Design of a helical minibinder against a bacterial four-helix bundle protein

Tyr34 is the most distinctive residue of the site studied here: it is the only contacted target residue that lies in a loop, while the others all sit on helices. The target is a bacterial four helix bundle protein. Around Tyr34 lie three arginines (Arg30, Arg41, Arg42); further along come the acidic Glu23 and a largely nonpolar stretch that includes Trp11, Ile15, Val45 and Ala48.

Target sequence: MGKSFRELEVWKKSIDLTSLIYELTAEFPRHEIYGLTSQMRRAAVSVASNIAEGSARGTRRDFKQFVKQAEGSNCELQTQLTIANRLQFGDSKKNQAAEILSIQIGKMLSSLSRYLTADIQANRSTPPDRQLTTSN

The binder is a 74-residue minibinder that meets this surface with two helices. In the starting model, helix 1 places Arg10 against Glu23, and Asp18 and Asp25 against arginines. Helix 2 places Phe55, Phe58 and Trp59 on the nonpolar stretch, and Arg62 beside Asp16.

Starting binder sequence: SIEEIKEFIRVMKLQIKDLAEAAEDIKEAAEKGDEEEARKYMKFLKDMIKDAALFAAFWLERLIEELEEEEEES

Predicted structure:
Amino acid sequence: MGKSFRELEVWKKSIDLTSLIYELTAEFPRHEIYGLTSQMRRAAVSVASNIAEGSARGTRRDFKQFVKQAEGSNCELQTQLTIANRLQFGDSKKNQAAEILSIQIGKMLSSLSRYLTADIQANRSTPPDRQLTTSN
Amino acid sequence: SIEEIKEFIRVMKLQIKDLAEAAEDIKEAAEKGDEEEARKYMKFLKDMIKDAALFAAFWLERLIEELEEEEEES
């Protein structure tokens, strides 16, 4: 329950981040729709898609690889938020909110990566987790 | 929640607006006879659609999961 729920939590927050990025970039100059707008939307969607794809994989090692890819997309998005801020594109409050949320997601992804690393090592000699229930 | 559904609809409308604008750029390029530019805009629109559809599907997935969790807990 706790492990699965935590993974769902970071993914749920990545949807919130993506929503905020779409709102922020809708305020960008129209011609940026083929530039920074599309790049930021792609990076945000990639965070969510990598978490989802990793969670569907059959091994913890594969899951960890996708978590690292999500971290990369999240870092790319942070750079793009900094660029947008320097160019004064979009609402500065929305930009700051997105940066804060991206930082929070980054911490959650890092924690998940550390958890998966430890679980892979422990799983070599430890039985499967038995605390999950059918109601969850 | 109803508030989350309203937000989903609002953001979907933003996506649709941007997609429609991108489609007009294809039309304008084609009307000018600029086939290379038209193909460039078509590639961008294809990618925009894929991103928008994936995002929408994920958000709906989250909403559905929240409803299912509420049913199990009640």
């Amino acid at each position: 329950m706790g492990k699965s729920f935590r993974e769902l939590e970071v993914w749920k927050k990545s949807i919130d981040l993506t929503s905020l990025i779409y709102e922020l970039t809708a305020e960008f100059p129209r011609h940026e729709i083929y530039g920074l707008t599309s790049q930021m939307r792609r990076a945000a969607v990639s965070v969510a898609s990598n978490i989802a794809e990793g969670s569907a994989r059959g091994t913890r090692r594969d899951f960890k690889q996708f978590v690292k890819q999500a971290e990369g997309s999240n870092c790319e998005l942070q750079t793009q938020l900094t660029i947008a801020n320097r160019l004064q594109f979009g609402d500065s409050k929305k930009n700051q909110a997105a940066e804060i949320l991206s930082i929070q997601i980054g911490k959650m992804l890092s924690s998940l990566s550390r958890y998966l690393t430890a679980d892979i090592q422990a799983n070599r000699s430890t039985p499967p987790d038995r605390q999950l229930t059918t109601s969850n | 929640s109803i508030e989350e559904i309203k937000e989903f609809i609002r953001v979907m409308k933003l996506q649709i607006k941007d997609l429609a604008e991108a489609a007009e750029d294809i039309k304008e390029a084609a009307e000018k006879g600029d086939e290379e530019e038209a193909r460039k805009y078509m590639k961008f629109l294809k990618d925009m659609i894929k991103d928008a559809a994936l995002f929408a599907a994920f958000w709906l997935e989250r909403l559905i999961e929240e409803l299912e969790e509420e049913e199990e807990e009640s």

No affinity has been measured for any design below; structures and outcomes alike are computed. Each step is compared with the parent, the best design so far.

1. The first step joins A22K on helix 1 to D51E on helix 2. What the A22K + D51E variant is predicted to do to binding, relative to the parent, is reduce it greatly. In the parent, binder Ala22 only grazes target Tyr34, while Asp51 pairs with Arg42. The variant yields no reliable pose, so its new contacts cannot be read. Lysine may be unwelcome so near the target's arginines, but the two swaps are not separated. The parent stays.

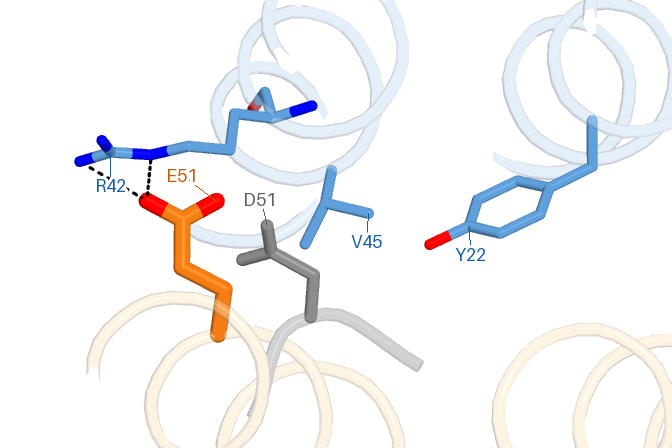
Close-up of D51E, with the old side chain in gray, the new one in orange and the target's Tyr22, Arg42 and Val45 in blue. Here and below, any dashes link polar atoms that lie close in one sampled model; only those that persist from model to model count as bonds in the text.

2. The next swap is E7T, near the start of helix 1. With E7T, the binder may well bind the target far less avidly, according to the prediction. Binder Glu7 sits close to target Glu23, a like-charge pairing, and Thr7 makes only slight contact with Ser19. Val11 gains Tyr22, while Arg62 loses its packing on Lys12. Removing a repulsion might be expected to help, so these contacts do not explain the loss. Glu7 is kept.

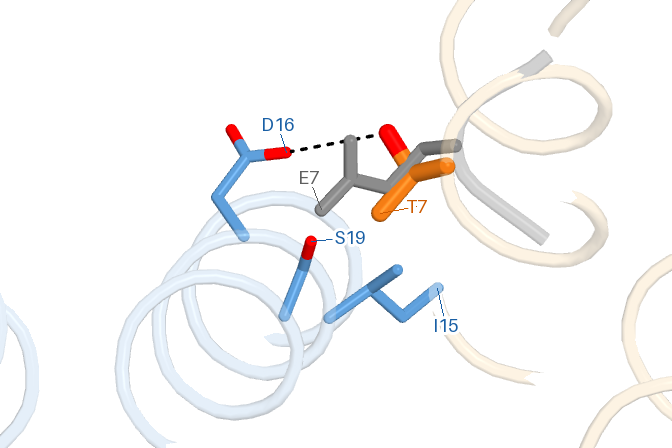
Close-up of E7T, the old binder laid onto the new pose, with target residues Ile15, Asp16 and Ser19.

3. F55S + W59Q changes two aromatic residues of helix 2. For this variant, predicted affinity shows a large loss. In the parent, Phe55 packs on target Thr18, Ser19 and Tyr22, and Trp59 on Ile15 and Ser19. The variant has no dependable pose. Small or polar side chains probably cannot replace that much aromatic surface. The parent is unchanged.

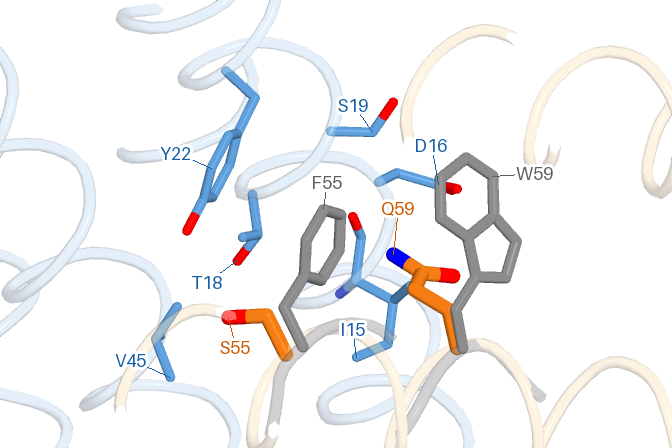
Close-up of F55S and W59Q, the variant laid onto the earlier design's pose, with target residues Ile15, Asp16, Thr18, Ser19, Tyr22 and Val45.

4. D47Y + F55Y again works on helix 2. The variant, in short, is predicted to bind the target much worse. Asp47 forms a salt bridge with target Arg42 in the parent, and Phe55 packs as before; the model of the variant is too uncertain to show what replaces them. Tyrosine carries no charge to offer Arg42, which may contribute. Neither swap is carried forward.

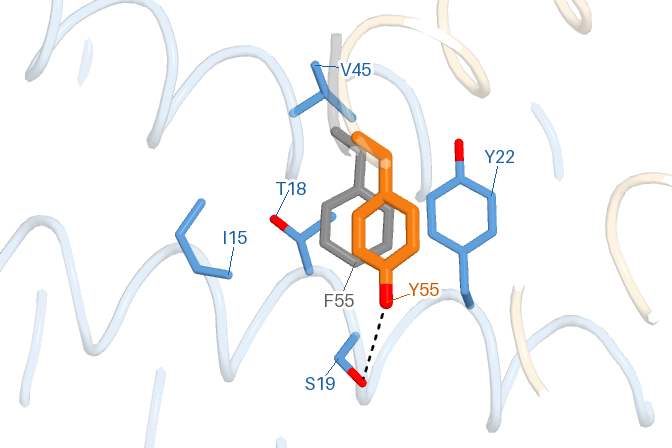
Close-up of F55Y, with target residues Ile15, Thr18, Ser19, Tyr22 and Val45.

5. D25E lengthens an acidic side chain on helix 1. The entry for this step reads: binder likely much looser than the parent, by prediction. Asp25 has a salt bridge with target Arg30 and both a hydrogen bond to and packing on Tyr34. The charge is conserved, yet the variant's pose is not trustworthy. The added length may fit poorly here, though the contacts cannot confirm it. Asp25 remains.

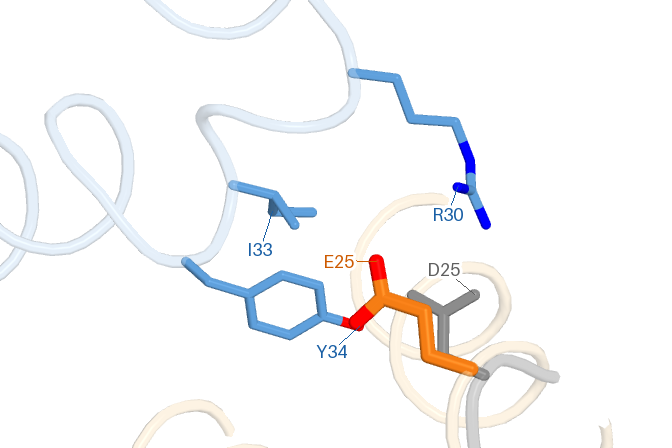
Close-up of D25E, the variant laid onto the earlier design's pose, with target residues Arg30, Ile33 and Tyr34.

6. R10K on helix 1 is paired with R62Y on helix 2. What this variant is modelled as doing to binding, relative to the parent, is reduce it severely. Arg10 pairs with target Glu23. Arg62 packs on Trp11, Lys12 and Ile15, forms a salt bridge with Asp16 and hydrogen-bonds to the backbone of Lys12. No clear pose emerges for the variant. Tyrosine cannot supply the charge that Asp16 meets in the parent, a plausible part of the loss. Both arginines stay.

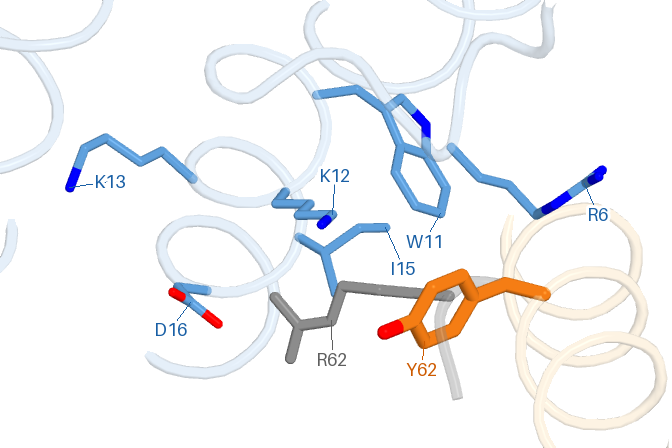
Close-up of R62Y, with target residues Arg6, Trp11, Lys12, Lys13, Ile15 and Asp16.

7. F44T + E61D brings two swaps to helix 2. With them, the binder may well bind the target more avidly, on the computed ranking. Thr44 still packs on target Tyr34, as Phe44 did. Residue 61, which had only light contact with Trp11, now packs on Arg6 and forms a salt bridge with it. That new charge pair may help, but the swaps are not tested apart. Both are carried forward in a new parent.

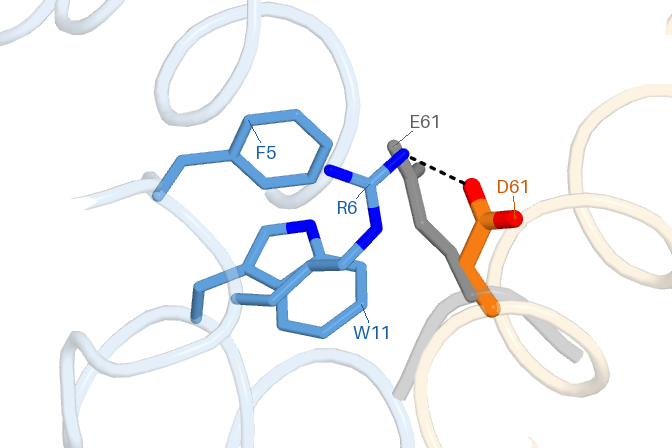
Close-up of E61D, with target residues Phe5, Arg6 and Trp11.

8. E7K on helix 1 comes with L54S on helix 2. For the pair, predicted affinity again shows a large loss. In the current parent, Glu7 hydrogen-bonds to target Ser19 while remaining near Glu23, and Leu54 packs on Val45. The variant's placement is unresolved. Serine offers little nonpolar surface to Val45, which may matter; lysine's positive charge might have suited Glu23, but no benefit appears. The parent stays.

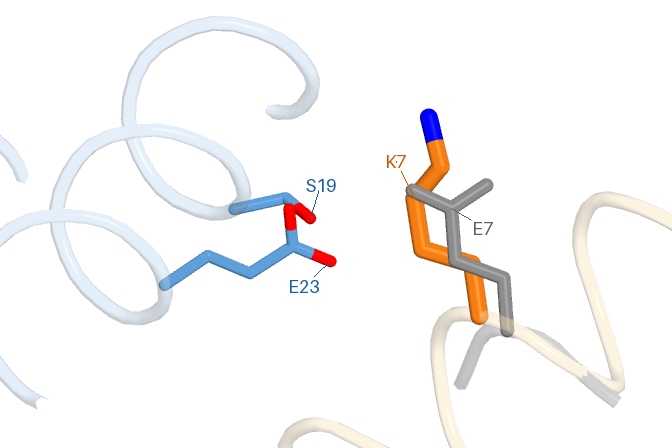
Close-up of E7K, the variant laid onto the earlier design's pose, with target residues Ser19 and Glu23.

9. F55Y + R62I alters two helix 2 positions already examined. This variant, put simply, is predicted to bind the target much worse. The parent's Phe55 packing on Thr18, Ser19 and Tyr22 and the Arg62 contacts around Asp16 have no readable successors. Isoleucine cannot form a salt bridge with Asp16, a likely handicap. Neither swap is kept.

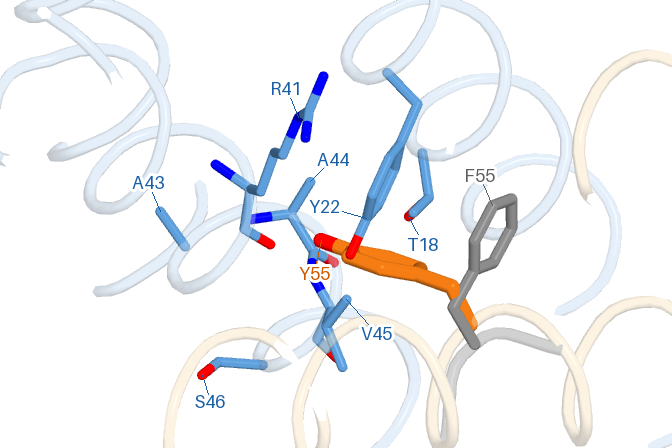
Close-up of F55Y, the variant laid onto the earlier design's pose, with target residues Thr18, Tyr22, Arg41, Ala43, Ala44, Val45 and Ser46.

10. D18N on helix 1 is combined with F55I on helix 2. The entry reads: binder likely far looser than the parent, as computed. Asp18 forms a salt bridge with target Arg41, and Phe55 holds its usual packing; the variant has no well-defined pose. Asparagine is neutral, so losing the attraction to Arg41 may be part of the cost. The parent stands.

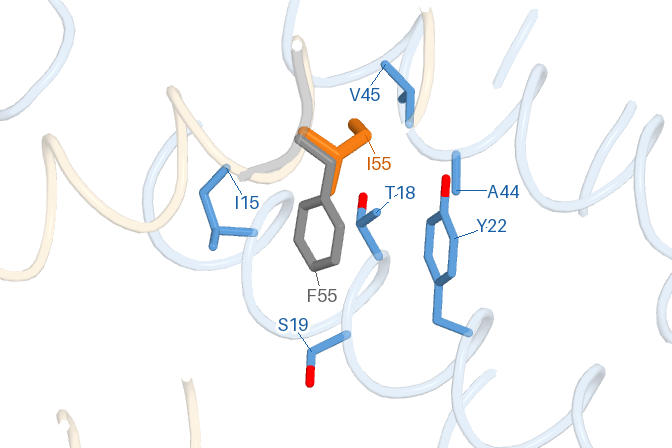
Close-up of F55I, the variant laid onto the earlier design's pose, with target residues Ile15, Thr18, Ser19, Tyr22, Ala44 and Val45.

11. D51N + F55L follows, both on helix 2. What it is expected to do to binding, relative to the parent, is reduce it, plainly but less drastically than the previous step. Here the pose is readable. Asn51 only brushes target Tyr22, Arg42 and Val45, without Asp51's salt bridge to Arg42. Leu55 keeps Thr18 and Tyr22 but loses Ser19, and Val11 loses Glu23. The missing charge at position 51 is a reasonable suspect. Neither swap is retained.

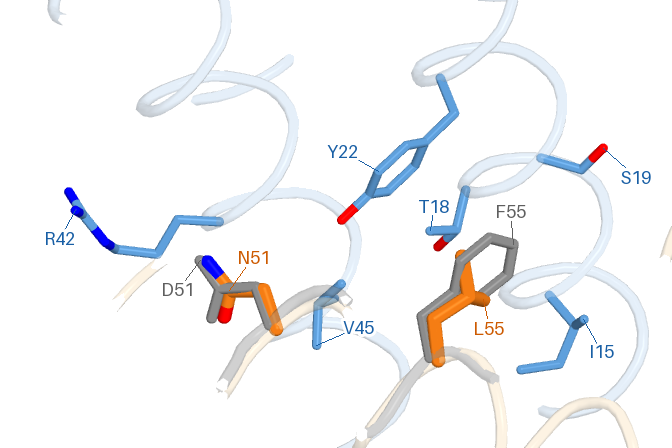
Close-up of F55L and D51N, with target residues Ile15, Thr18, Ser19, Tyr22, Arg42 and Val45.

12. L14I on helix 1 is joined by K40L on helix 2. With this pair, the binder may well bind the target more avidly, by prediction. Ile14 packs on target Glu23 and Ala26 just as Leu14 did, and residue 40 has no steady target contact before or after. Phe55 gains packing on Ile15. The direct contacts of the swapped residues do not account for the gain. Both swaps enter the new parent.

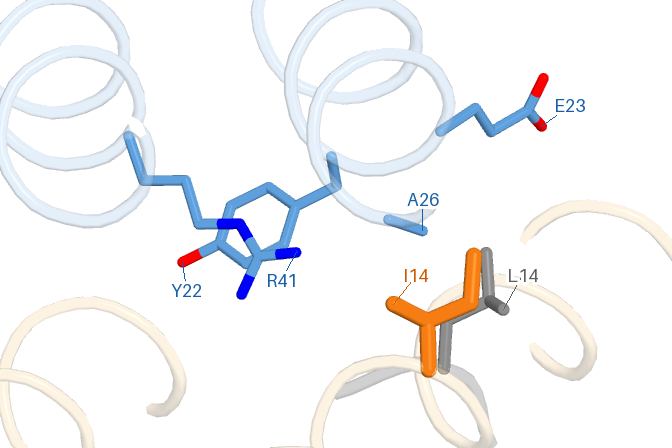
Close-up of L14I, with target residues Tyr22, Glu23, Ala26 and Arg41.

13. I14K + R62K puts lysine on each helix. For this variant, predicted affinity drops heavily. Ile14 packs on target Glu23 and Ala26, and Arg62 retains its contacts with Trp11, Lys12, Ile15 and Asp16; none can be traced in the variant's uncertain pose. Lysine keeps the positive charge at 62, so charge alone seems not to suffice, unless the fault lies at 14. The parent is unchanged.

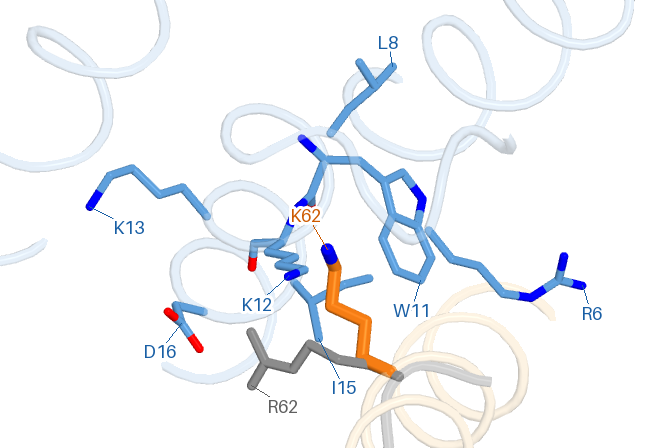
Close-up of R62K, the variant laid onto the earlier design's pose, with target residues Arg6, Leu8, Trp11, Lys12, Lys13, Ile15 and Asp16.

14. D25Y returns to position 25 of helix 1, alone. The variant, in brief, is predicted to bind the target better. Asp25's salt bridge with Arg30 and hydrogen bond to Tyr34 disappear. Tyr25 instead packs on Ile33 and Tyr34, and its side chain hydrogen-bonds to the backbone of Arg30. Glu21 and Ala22 gain packing on Ile33, Ala22's backbone hydrogen-bonds to Tyr34, and Met48 leaves Ile33. The aromatic surface probably repays the lost charge. D25Y is carried forward.

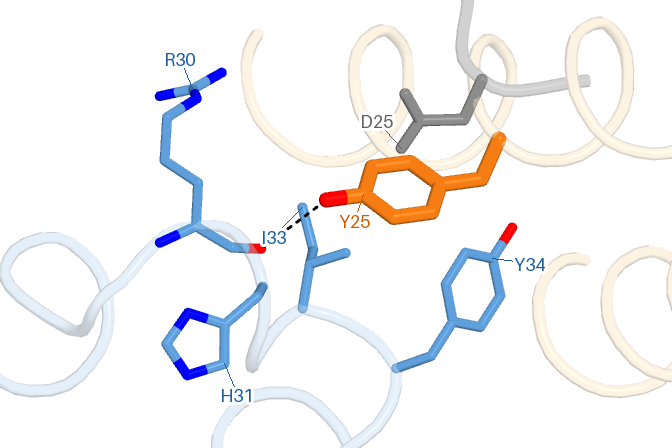
Close-up of D25Y, with target residues Arg30, His31, Ile33 and Tyr34.

15. I14E on helix 1 is tried with T44L on helix 2. The entry reads: binder likely much looser than the parent, in the model's estimate. Ile14 packs on target Glu23 and Ala26, and Thr44 on Tyr34, but the variant gives no settled pose. Glutamate at 14 would bring negative charge near Glu23, a likely penalty. Neither swap survives.

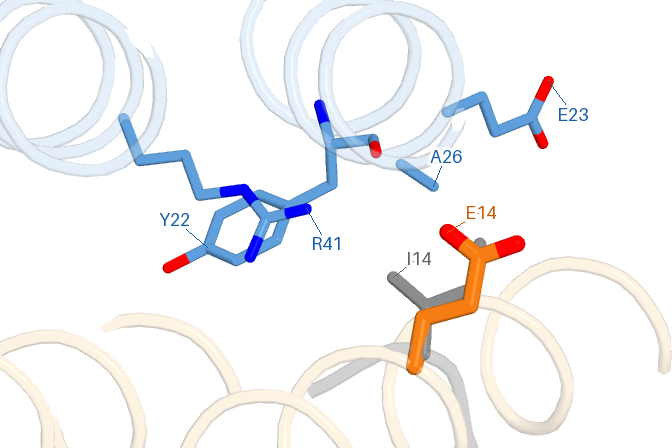
Close-up of I14E, the variant laid onto the earlier design's pose, with target residues Tyr22, Glu23, Ala26 and Arg41.

16. F58M, on helix 2, is a single swap. What it is predicted to do to binding, relative to the parent, is improve it. Phe58 packs on target Phe5, Trp11, Ile15, Ala48, Ser49 and Ala52; Met58 keeps only Trp11, Ala48 and Ser49. Asp61 loses its salt bridge with Arg6, and Glu65 is no longer near the like-charged target Glu7. Fewer contacts accompany a better prediction, so the contacts do not explain it. Met58 joins the parent.

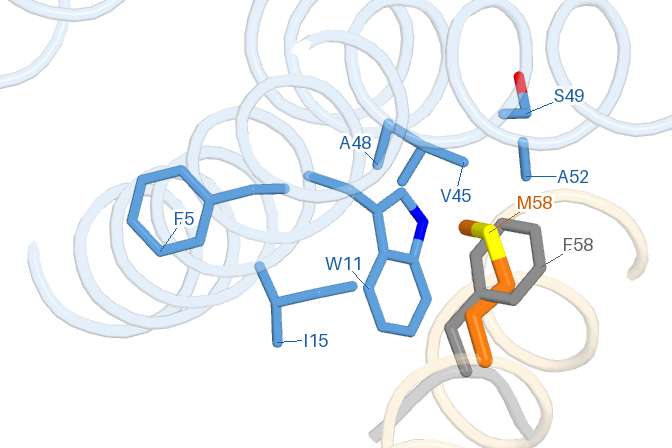
Close-up of F58M, with target residues Phe5, Trp11, Ile15, Val45, Ala48, Ser49 and Ala52.

17. K50E reverses a charge on helix 2. With K50E, the binder may well bind the target just as before, by prediction. Neither Lys50 nor Glu50 has a steady target contact, which fits the flat result. Elsewhere, Asp61 regains its packing and salt bridge with target Arg6, Glu65 packs on Arg6, and Met58 loses Trp11. The swap is not carried forward.

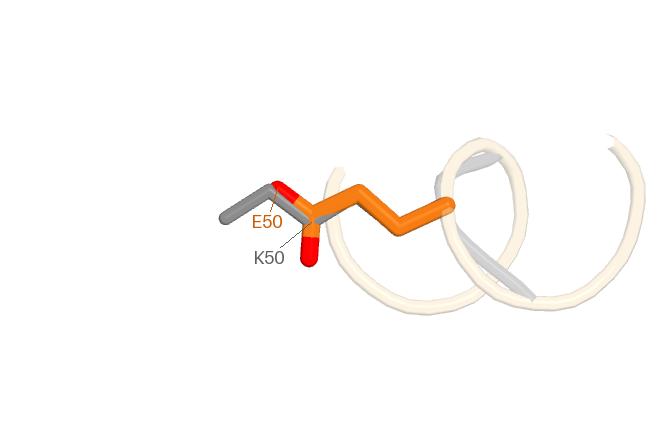
Close-up of K50E, where no target residue is close enough to be drawn.

18. E21D on helix 1 is combined with F55L on helix 2. For this variant, predicted affinity shows a plain loss. Glu21 packs on and forms a salt bridge with target Arg30; Asp21 barely reaches Arg30 and Ile33. Leu55 keeps Thr18, Tyr22 and Val45 but gives up Ile15 and Ser19. New contacts by Val11, Ile14 and Tyr25 do not offset this, and Asp18 loses its salt bridge with Arg30. The shorter acid may simply reach less well. The parent stays.

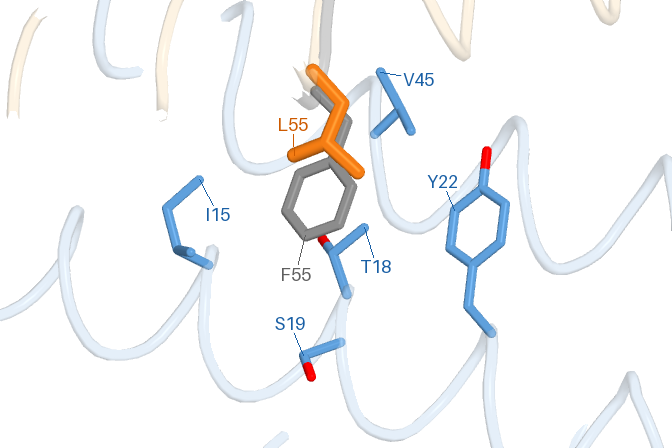
Close-up of F55L, with target residues Ile15, Thr18, Ser19, Tyr22 and Val45.

The best design overall is therefore the parent established at step 16, carrying F44T, E61D, L14I, K40L, D25Y and F58M. It is predicted to bind far better than the starting design.

Final binder sequence: SIEEIKEFIRVMKIQIKDLAEAAEYIKEAAEKGDEEEARLYMKTLKDMIKDAALFAAMWLDRLIEELEEEEEES

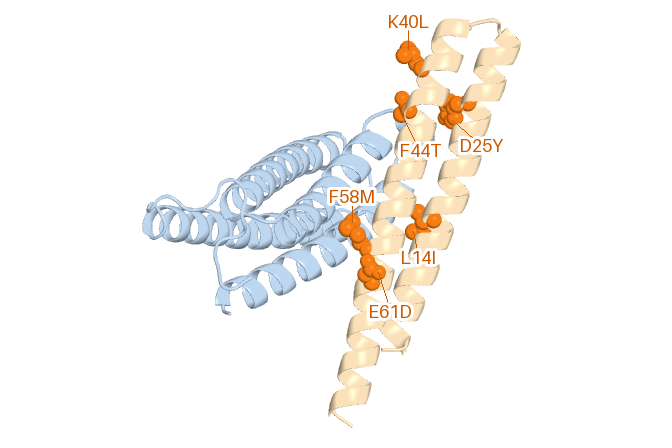
The whole final complex, with the target in pale blue, the binder in pale orange and the side chains that differ from the start as orange spheres.

Taken together, the predictions favor a binder that matches this target region by region. Near Tyr34 and Ile33, they favor an aromatic residue at position 25: Tyr improves on Asp, whereas Glu is much worse, each tested alone. Toward Arg30, Arg41 and Arg42, they favor keeping acids at 18, 21, 47 and 51, although every swap there came with another. On the nonpolar stretch, Phe55 is the side chain to keep; Ser, Tyr, Ile and Leu all accompany losses, always in company, and the two Leu variants lose less. Trp59 and Leu54 also look worth keeping, on one paired test each. Position 58 accepts Met in place of Phe, so a larger ring is not always better. Position 14 suits a branched nonpolar residue and seems to resist either charge. Arg62, beside Asp16, has no successful substitute among Tyr, Ile and Lys, though none was tried alone. Glu7 is best left in place, for reasons the contacts leave open. What to avoid, then, is polar or shortened side chains on the nonpolar stretch, neutral ones facing the arginines, and the assumption that more contacts always mean a better prediction.